# Nanobody mutations against a nucleotidyltransferase-like protein

Target, from *Schleiferia thermophila*: MIFGISYSIPEVILKLSEINESTALLAGKYHDVQYLCSFFKVKVLYLVGSAARAQHQQGEDFDFLVDFTENNPDERAKLLIALKNQLNSLFNIHIDLYEINDPEVEQPIHHKSEKILIYRK

Starting nanobody binder, numbered sequentially like the target: QVKLQESGGGLVQPGESLTLSCAVSVRNLGRYFLGWYRQAPGKQREMVASIAPNGYIIYLDSVKGRFTVSRDNTKNTVKLQMNSLKPEDTAIYYCNAIGLGGGKTYQYWGQGTQVTVSS

The two are predicted to dock like this:
Amino acid sequence: MIFGISYSIPEVILKLSEINESTALLAGKYHDVQYLCSFFKVKVLYLVGSAARAQHQQGEDFDFLVDFTENNPDERAKLLIALKNQLNSLFNIHIDLYEINDPEVEQPIHHKSEKILIYRK
Amino acid sequence: QVKLQESGGGLVQPGESLTLSCAVSVRNLGRYFLGWYRQAPGKQREMVASIAPNGYIIYLDSVKGRFTVSRDNTKNTVKLQMNSLKPEDTAIYYCNAIGLGGGKTYQYWGQGTQVTVSS
Repeated sequence: MIFGISYSIPEVILKLSEINESTALLAGKYHDVQYLCSFFKVKVLYLVGSAARAQHQQGEDFDFLVDFTENNPDERAKLLIALKNQLNSLFNIHIDLYEINDPEVEQPIHHKSEKILIYRK
Repeated sequence: QVKLQESGGGLVQPGESLTLSCAVSVRNLGRYFLGWYRQAPGKQREMVASIAPNGYIIYLDSVKGRFTVSRDNTKNTVKLQMNSLKPEDTAIYYCNAIGLGGGKTYQYWGQGTQVTVSS
């Protein structure tokens, strides 16, 4: 399927481990990220930004886009903060976490090289 | 009001063990995502271990095989068994609880207990 190319968990781990040092760190914690997403009501999580584009030497940050199954905006804000804190602690680096529909974030153009699917409910 | 109270910290020598305990004043501890975090001077707080409602456990890589997290839902306690302690483990250790219920998200922190490992 052209737009719906599905990666198995081992294929996502292999892909992440080969892009750069930052995504290799994510690959090593991929199952932990899966569990955190399940607990915090994540519908979908993408890795975006320089780490997703294989741009070496961007430093310590991961950029993620998230959507939650929660519909209440105030509860989504709490889930966002909680998930961000858990991911920061898991990787021991700074991460940026934005909702997909956040008006303060330019929506990434839908390109395969611009985002990596990390979790889908 | 929910309270988390850590205990069991202290001064030990390298290679020794400590058990941290956290008393959590909630009705149903089994619904909580529970964790231990630590913060050394001048460093960011980092997760040491967490244990989910279904029993899934996450450890910081540098403590795997040395530390064990556990929960006792009947005694409302979370424990961290710390073996083979190293000077790098010196920090204030914090208990954390996150619950989801009634369409709401709840997060609570303890005040911390000091662990010091010196030669």

All structures and binding effects here are computed predictions, not measurements.

## Mutant 1: L29F+L100P

Does L29F+L100P weaken or strengthen the binder's predicted grip?

Result: It weakens it greatly. In the starting design, binder L29 (CDR1) has no stable target contact, while L100 (CDR3) rests on target F39 and K41. The mutant yields no reliable pose, and the pair alone cannot show which mutation is responsible.

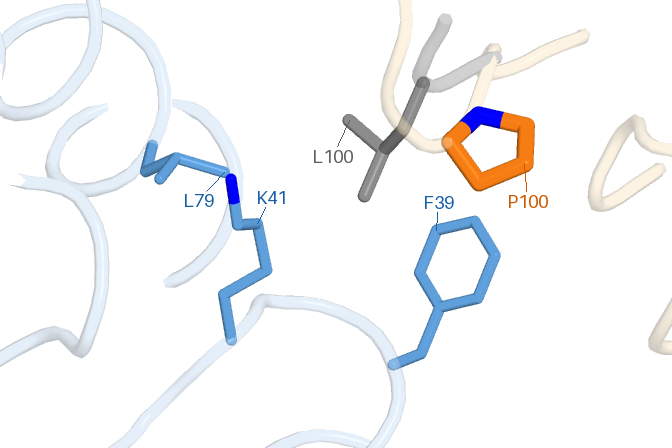
L100P overlaid on the earlier pose, with the old side chain gray, the new one orange, and target F39, K41 and L79 blue. Dashes in these pictures mark polar contacts in a single prediction; only those that persist from model to model count as bonds in the text.

## Mutant 2: F33L+G99I

Is F33L+G99I expected to keep, gain or lose binding?

Result: It likely gains binding and becomes the current lead. In CDR1, the smaller leucine keeps target Y35 and F39 and trades L36 for F40. CDR3 position 99 has no lasting contact before or after, but binder L100 now also reaches target F40 and L79. A closer nonpolar fit may explain the gain, though neither mutation is isolated.

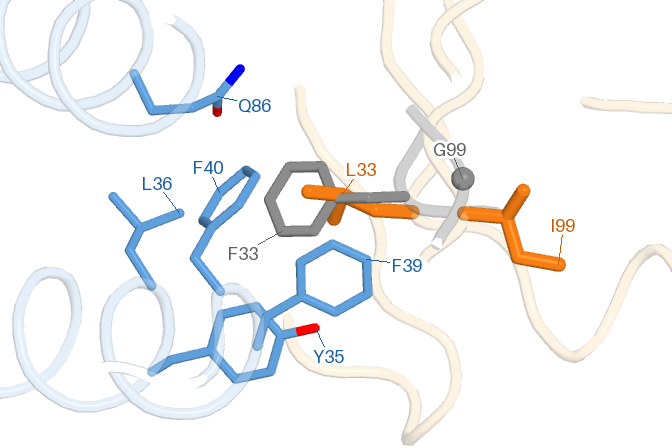
F33L+G99I with target Y35, L36, F39, F40 and Q86.

## Mutant 3: I58E+I98E

How does I58E+I98E compare with the current lead?

Result: It probably underperforms by far, with no dependable pose. In the lead, binder I58 (CDR2) lies against target D32 and L36, and I98 (CDR3) against F39 and F40. Glutamates plausibly suit these sites poorly, since burying a charge costs its contact with water.

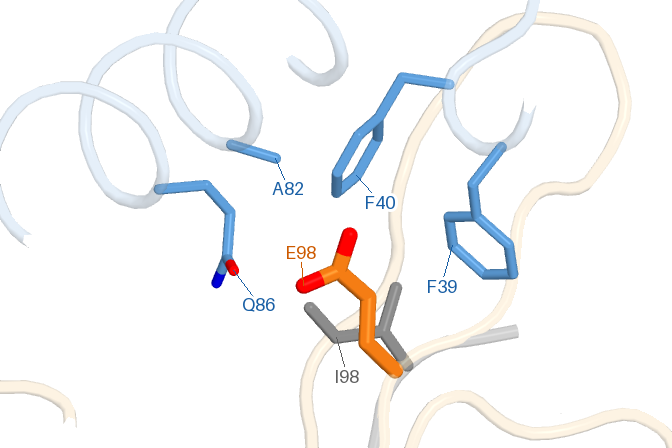
I98E overlaid on the earlier pose, with target F39, F40, A82 and Q86.

## Mutant 4: R31Y+P53R

Does R31Y+P53R compromise binding?

Result: Yes, predicted binding is severely compromised. Binder R31 (CDR1) only grazes target F39, whereas P53 (CDR2) sits against it. No convincing complex emerges. A long, charged arginine may be a poor substitute for a compact proline on that aromatic ring.

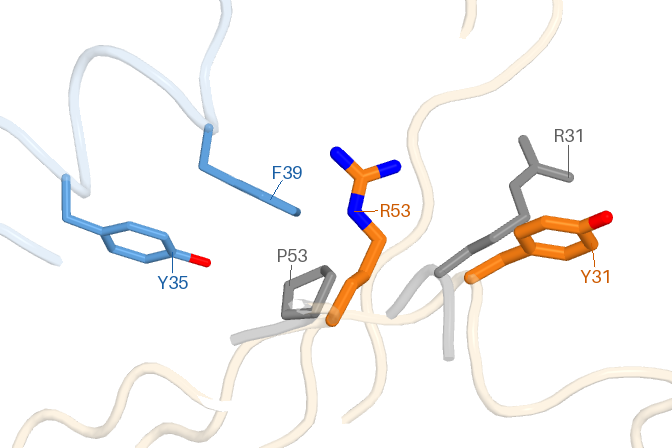
R31Y+P53R with target Y35 and F39.

## Mutant 5: A52W+L100F

Is A52W+L100F positive, negative or null for predicted affinity?

Result: Strongly negative, most likely. Binder A52 (CDR2) nestles against target Y35, and L100 against F39, F40, K41 and L79. The model cannot place the mutant with confidence, perhaps because one or both rings are too bulky.

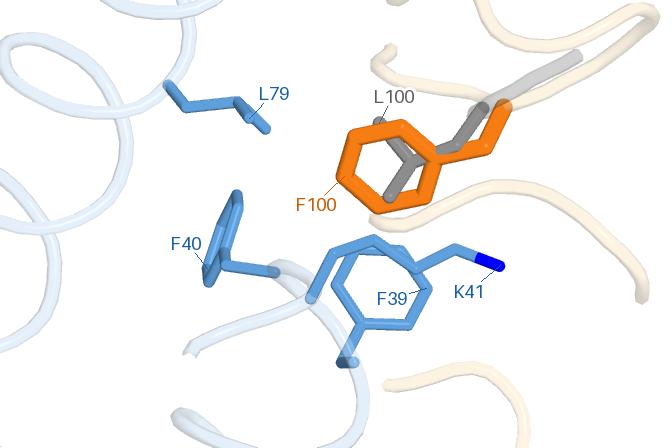
L100F with target F39, F40, K41 and L79.

## Mutant 6: Y56L+T105V

If we introduce Y56L+T105V, does binding go down?

Result: No, predicted binding goes up, and this becomes the current lead. At CDR2 position 56, leucine gives up tyrosine's hydrogen bonds to target D32 and its contact with Y35, resting instead on D32 and L36. In CDR3, valine keeps threonine's backbone hydrogen bond to target E75 and adds packing against K78 and L79. Binder S50 also replaces Y37 as the hydrogen-bond partner of target Q86. Better nonpolar packing may outweigh the lost bonds, but the credit belongs to the pair.

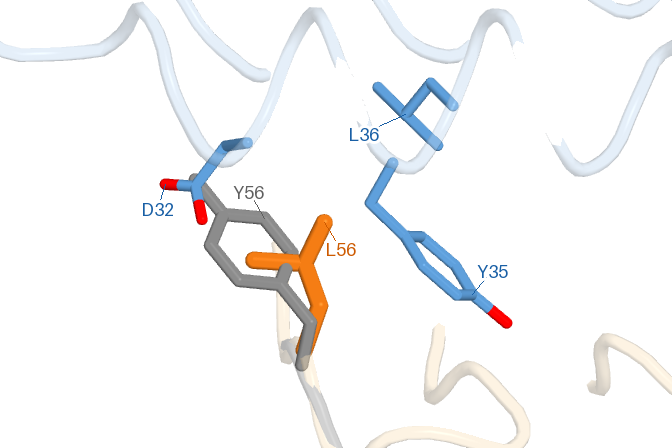
Y56L with target D32, Y35 and L36, the old binder overlaid on the new pose.

## Mutant 7: N54M+V105Y

Does N54M+V105Y loosen or tighten the predicted grip?

Result: It loosens it considerably. Methionine at CDR2 position 54 stays on target Y35 and adds a backbone hydrogen bond to it. Tyrosine keeps target K78 and L79 and reaches A82, but loses the bond to E75. Binder L100 slips off target F39 and L79, so the larger residues may disturb the surrounding fit.

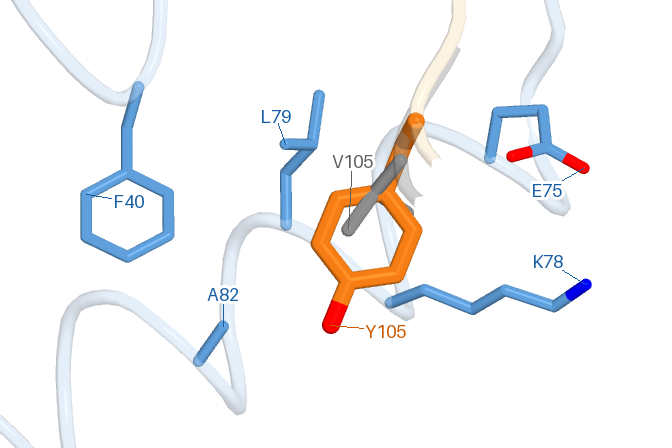
V105Y with target F40, E75, K78, L79 and A82.

## Mutant 8: I58H+Y59F

Should we expect I58H+Y59F to keep, gain or lose binding?

Result: It likely loses binding. In the current lead, binder I58 lies on target S89 and L90. Histidine keeps both and hydrogen-bonds to S89, while position 59 merely brushes S89 either way. Binder V105 loses its bond to target E75, but the contacts offer no clear explanation.

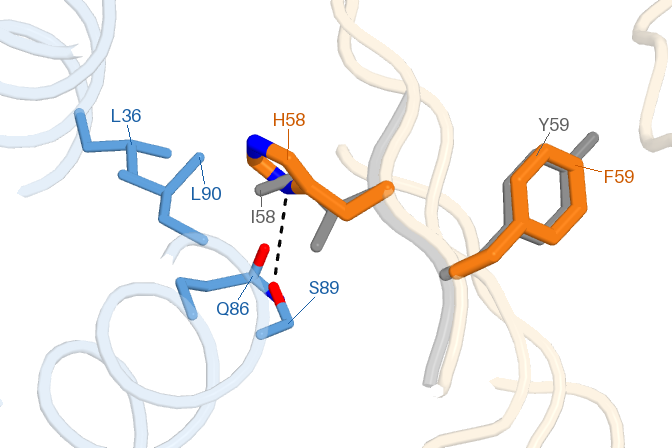
I58H+Y59F with target L36, Q86, S89 and L90.

## Mutant 9: L56K

How does L56K fare against the current lead?

Result: It probably falls far short, and no trustworthy pose forms. Binder L56 covers target D32 and L36. Although lysine could pair with the aspartate, this single mutation suggests that leucine's nonpolar packing is worth more.

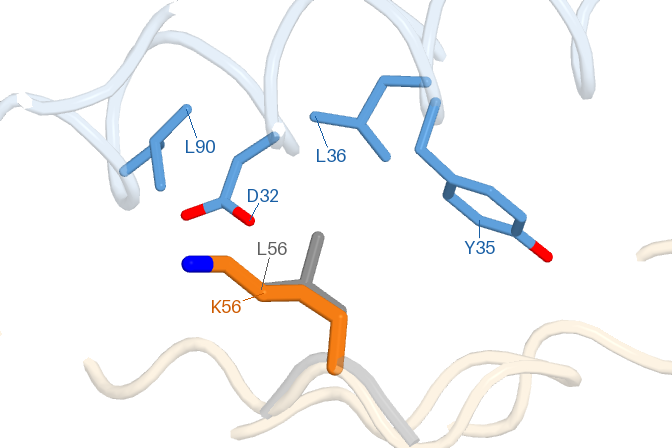
L56K overlaid on the earlier pose, with target D32, Y35, L36 and L90.

## Mutant 10: S50D+L56V

Is binding compromised by S50D+L56V?

Result: Yes, heavily, in the prediction, and the pose becomes uncertain. Binder S50 (CDR2) hydrogen-bonds to target Q86. Aspartate may bury a charge there, while valine may be too short to match leucine's reach to target D32 and L36.

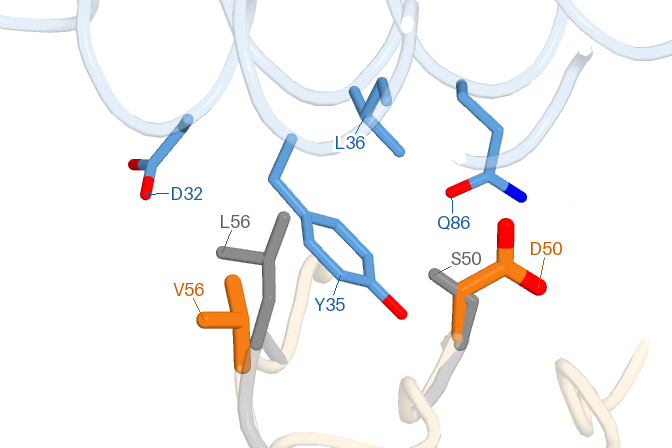
S50D+L56V overlaid on the earlier pose, with target D32, Y35, L36 and Q86.

## Mutant 11: L33A

Would you rate L33A positive, negative or null for predicted affinity?

Result: Very negative, most likely. Binder L33 spans target F39, F40 and Q86, and with alanine no reliable pose remains. Trimming the side chain probably leaves a cavity beside the aromatic rings.

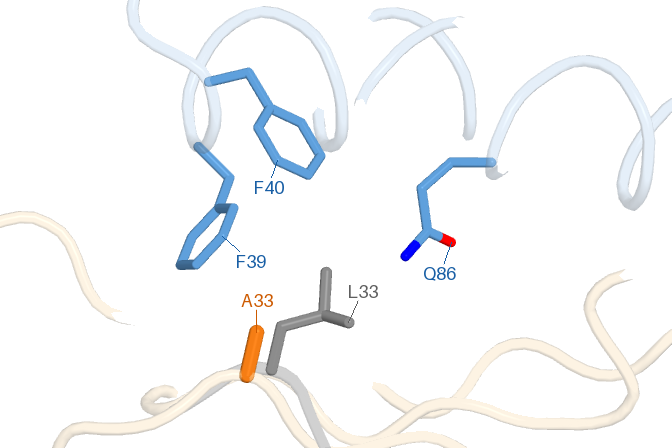
L33A with target F39, F40 and Q86.

## Mutant 12: S50E+I98S

With S50E+I98S, does binding go down?

Result: Yes, predicted binding drops sharply, with no dependable pose. Glutamate puts a longer, charged group where serine bonds to target Q86. Serine at 98 removes a nonpolar side chain that lightly touches target F39, F40 and A82. Either could be costly.

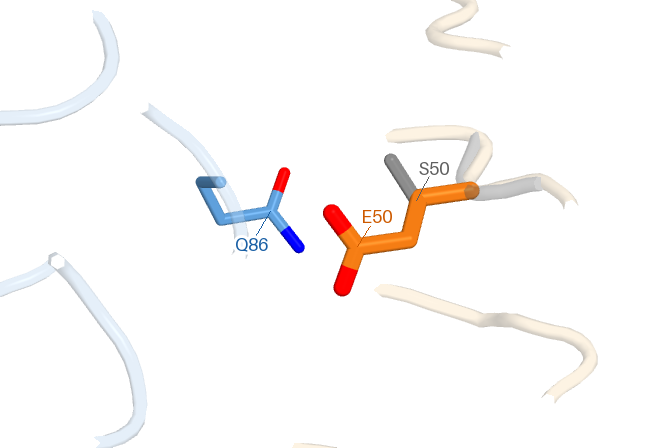
S50E overlaid on the earlier pose, with target Q86.

## Mutant 13: N54W+L56K

Does N54W+L56K weaken or strengthen the modelled grip?

Result: It weakens it greatly. Tryptophan extends position 54's contact from target Y35 to F3, L36 and F39. Lysine forms a salt bridge with target D32, but leaves L36 and approaches the like-charged K29. The binder also loses its S50 bond to target Q86 and its A52 contact with target Y35. The new contacts apparently cannot compensate, consistent with L56K alone.

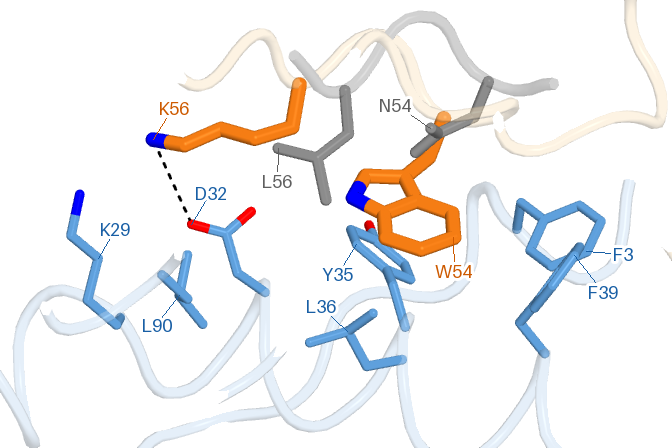
N54W+L56K with target F3, K29, D32, Y35, L36, F39 and L90.

## Mutant 14: L100P

Is L100P expected to keep, gain or lose binding?

Result: It likely gains binding and becomes the current lead. Proline retains target F39 and K41 while releasing F40 and L79. Binder I98 settles onto target F39 and F40, and binder K104 leaves target E75 for a salt bridge with E70. Binder V105 loses its links to target E75 and K78. Proline's rigid ring may favor this rearranged CDR3. Mutant 1's loss may therefore reflect L29F or the different background.

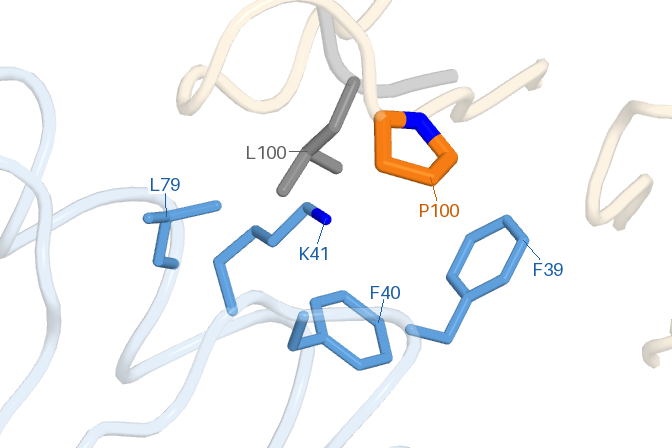
L100P with target F39, F40, K41 and L79.

## Mutant 15: A52G

How does A52G compare with the current lead?

Result: It probably underperforms. Without alanine's methyl group, position 52 hardly reaches target Y35, and binder L33 loses contact with target Q86. Lost packing and a more flexible backbone are both plausible causes.

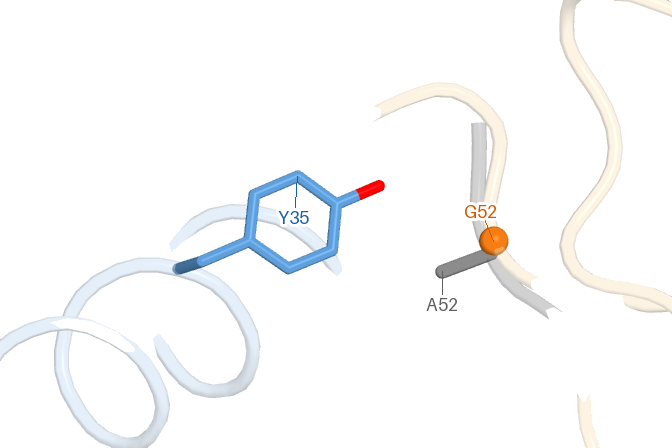
A52G with target Y35.

## Mutant 16: P53R+Y59F

Does P53R+Y59F compromise binding?

Result: Yes, severely, according to the model. Arginine only skims target Y35 and F39, where proline sits firmly on F39. Position 59 still just brushes target S89, and binder L33 loses target Q86. Losing proline is the likelier cause, echoing mutant 4, though P53R is never tested alone.

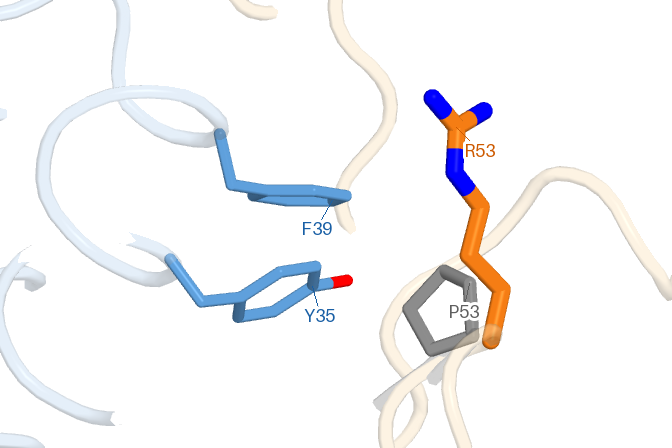
P53R with target Y35 and F39.

## The final design

Mutant 14 is the overall best, carrying F33L+G99I+Y56L+T105V+L100P. It is predicted to bind far better than the starting design, with moderate confidence in its interface.

Final sequence: QVKLQESGGGLVQPGESLTLSCAVSVRNLGRYLLGWYRQAPGKQREMVASIAPNGLIIYLDSVKGRFTVSRDNTKNTVKLQMNSLKPEDTAIYYCNAIIPGGGKVYQYWGQGTQVTVSS

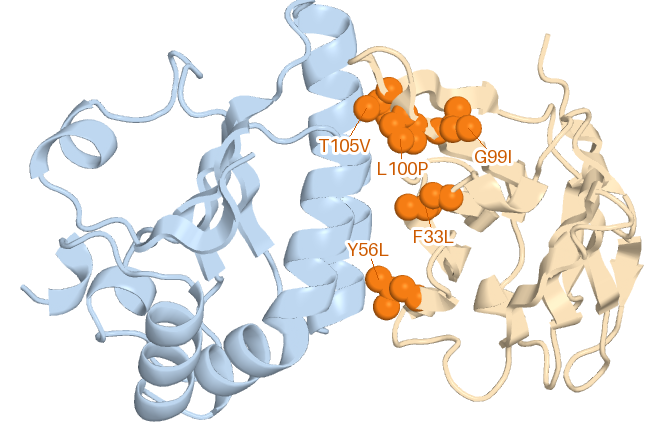
The final complex, with the target pale blue, the binder pale orange and side chains that differ from the start as orange spheres.

## What this target wants from a binder

The predictions favor small to medium nonpolar side chains against the target's helical Y35, L36, F39 and F40. Binder L33 and I98 cover target F39 and F40, with P53 and P100 also meeting F39. Binder A52 fits against target Y35, and L56 against D32 and L36. Farther out, binder I58 rests on target S89 and L90, and V105 on F40, K41 and L79.

Polar contacts complete the modelled interface, notably binder S50 with target Q86, the backbone bond between binder N54 and target Y35, and binder K104 with target E70.

Single mutations argue against shrinking binder 33 to alanine or 52 to glycine, and against lysine at 56. Paired mutations argue less directly against acids at 50, 58 or 98, arginine at 53, and bulkier residues at 52, 54, 100 or 105. An extra hydrogen bond or salt bridge does not by itself improve predicted binding.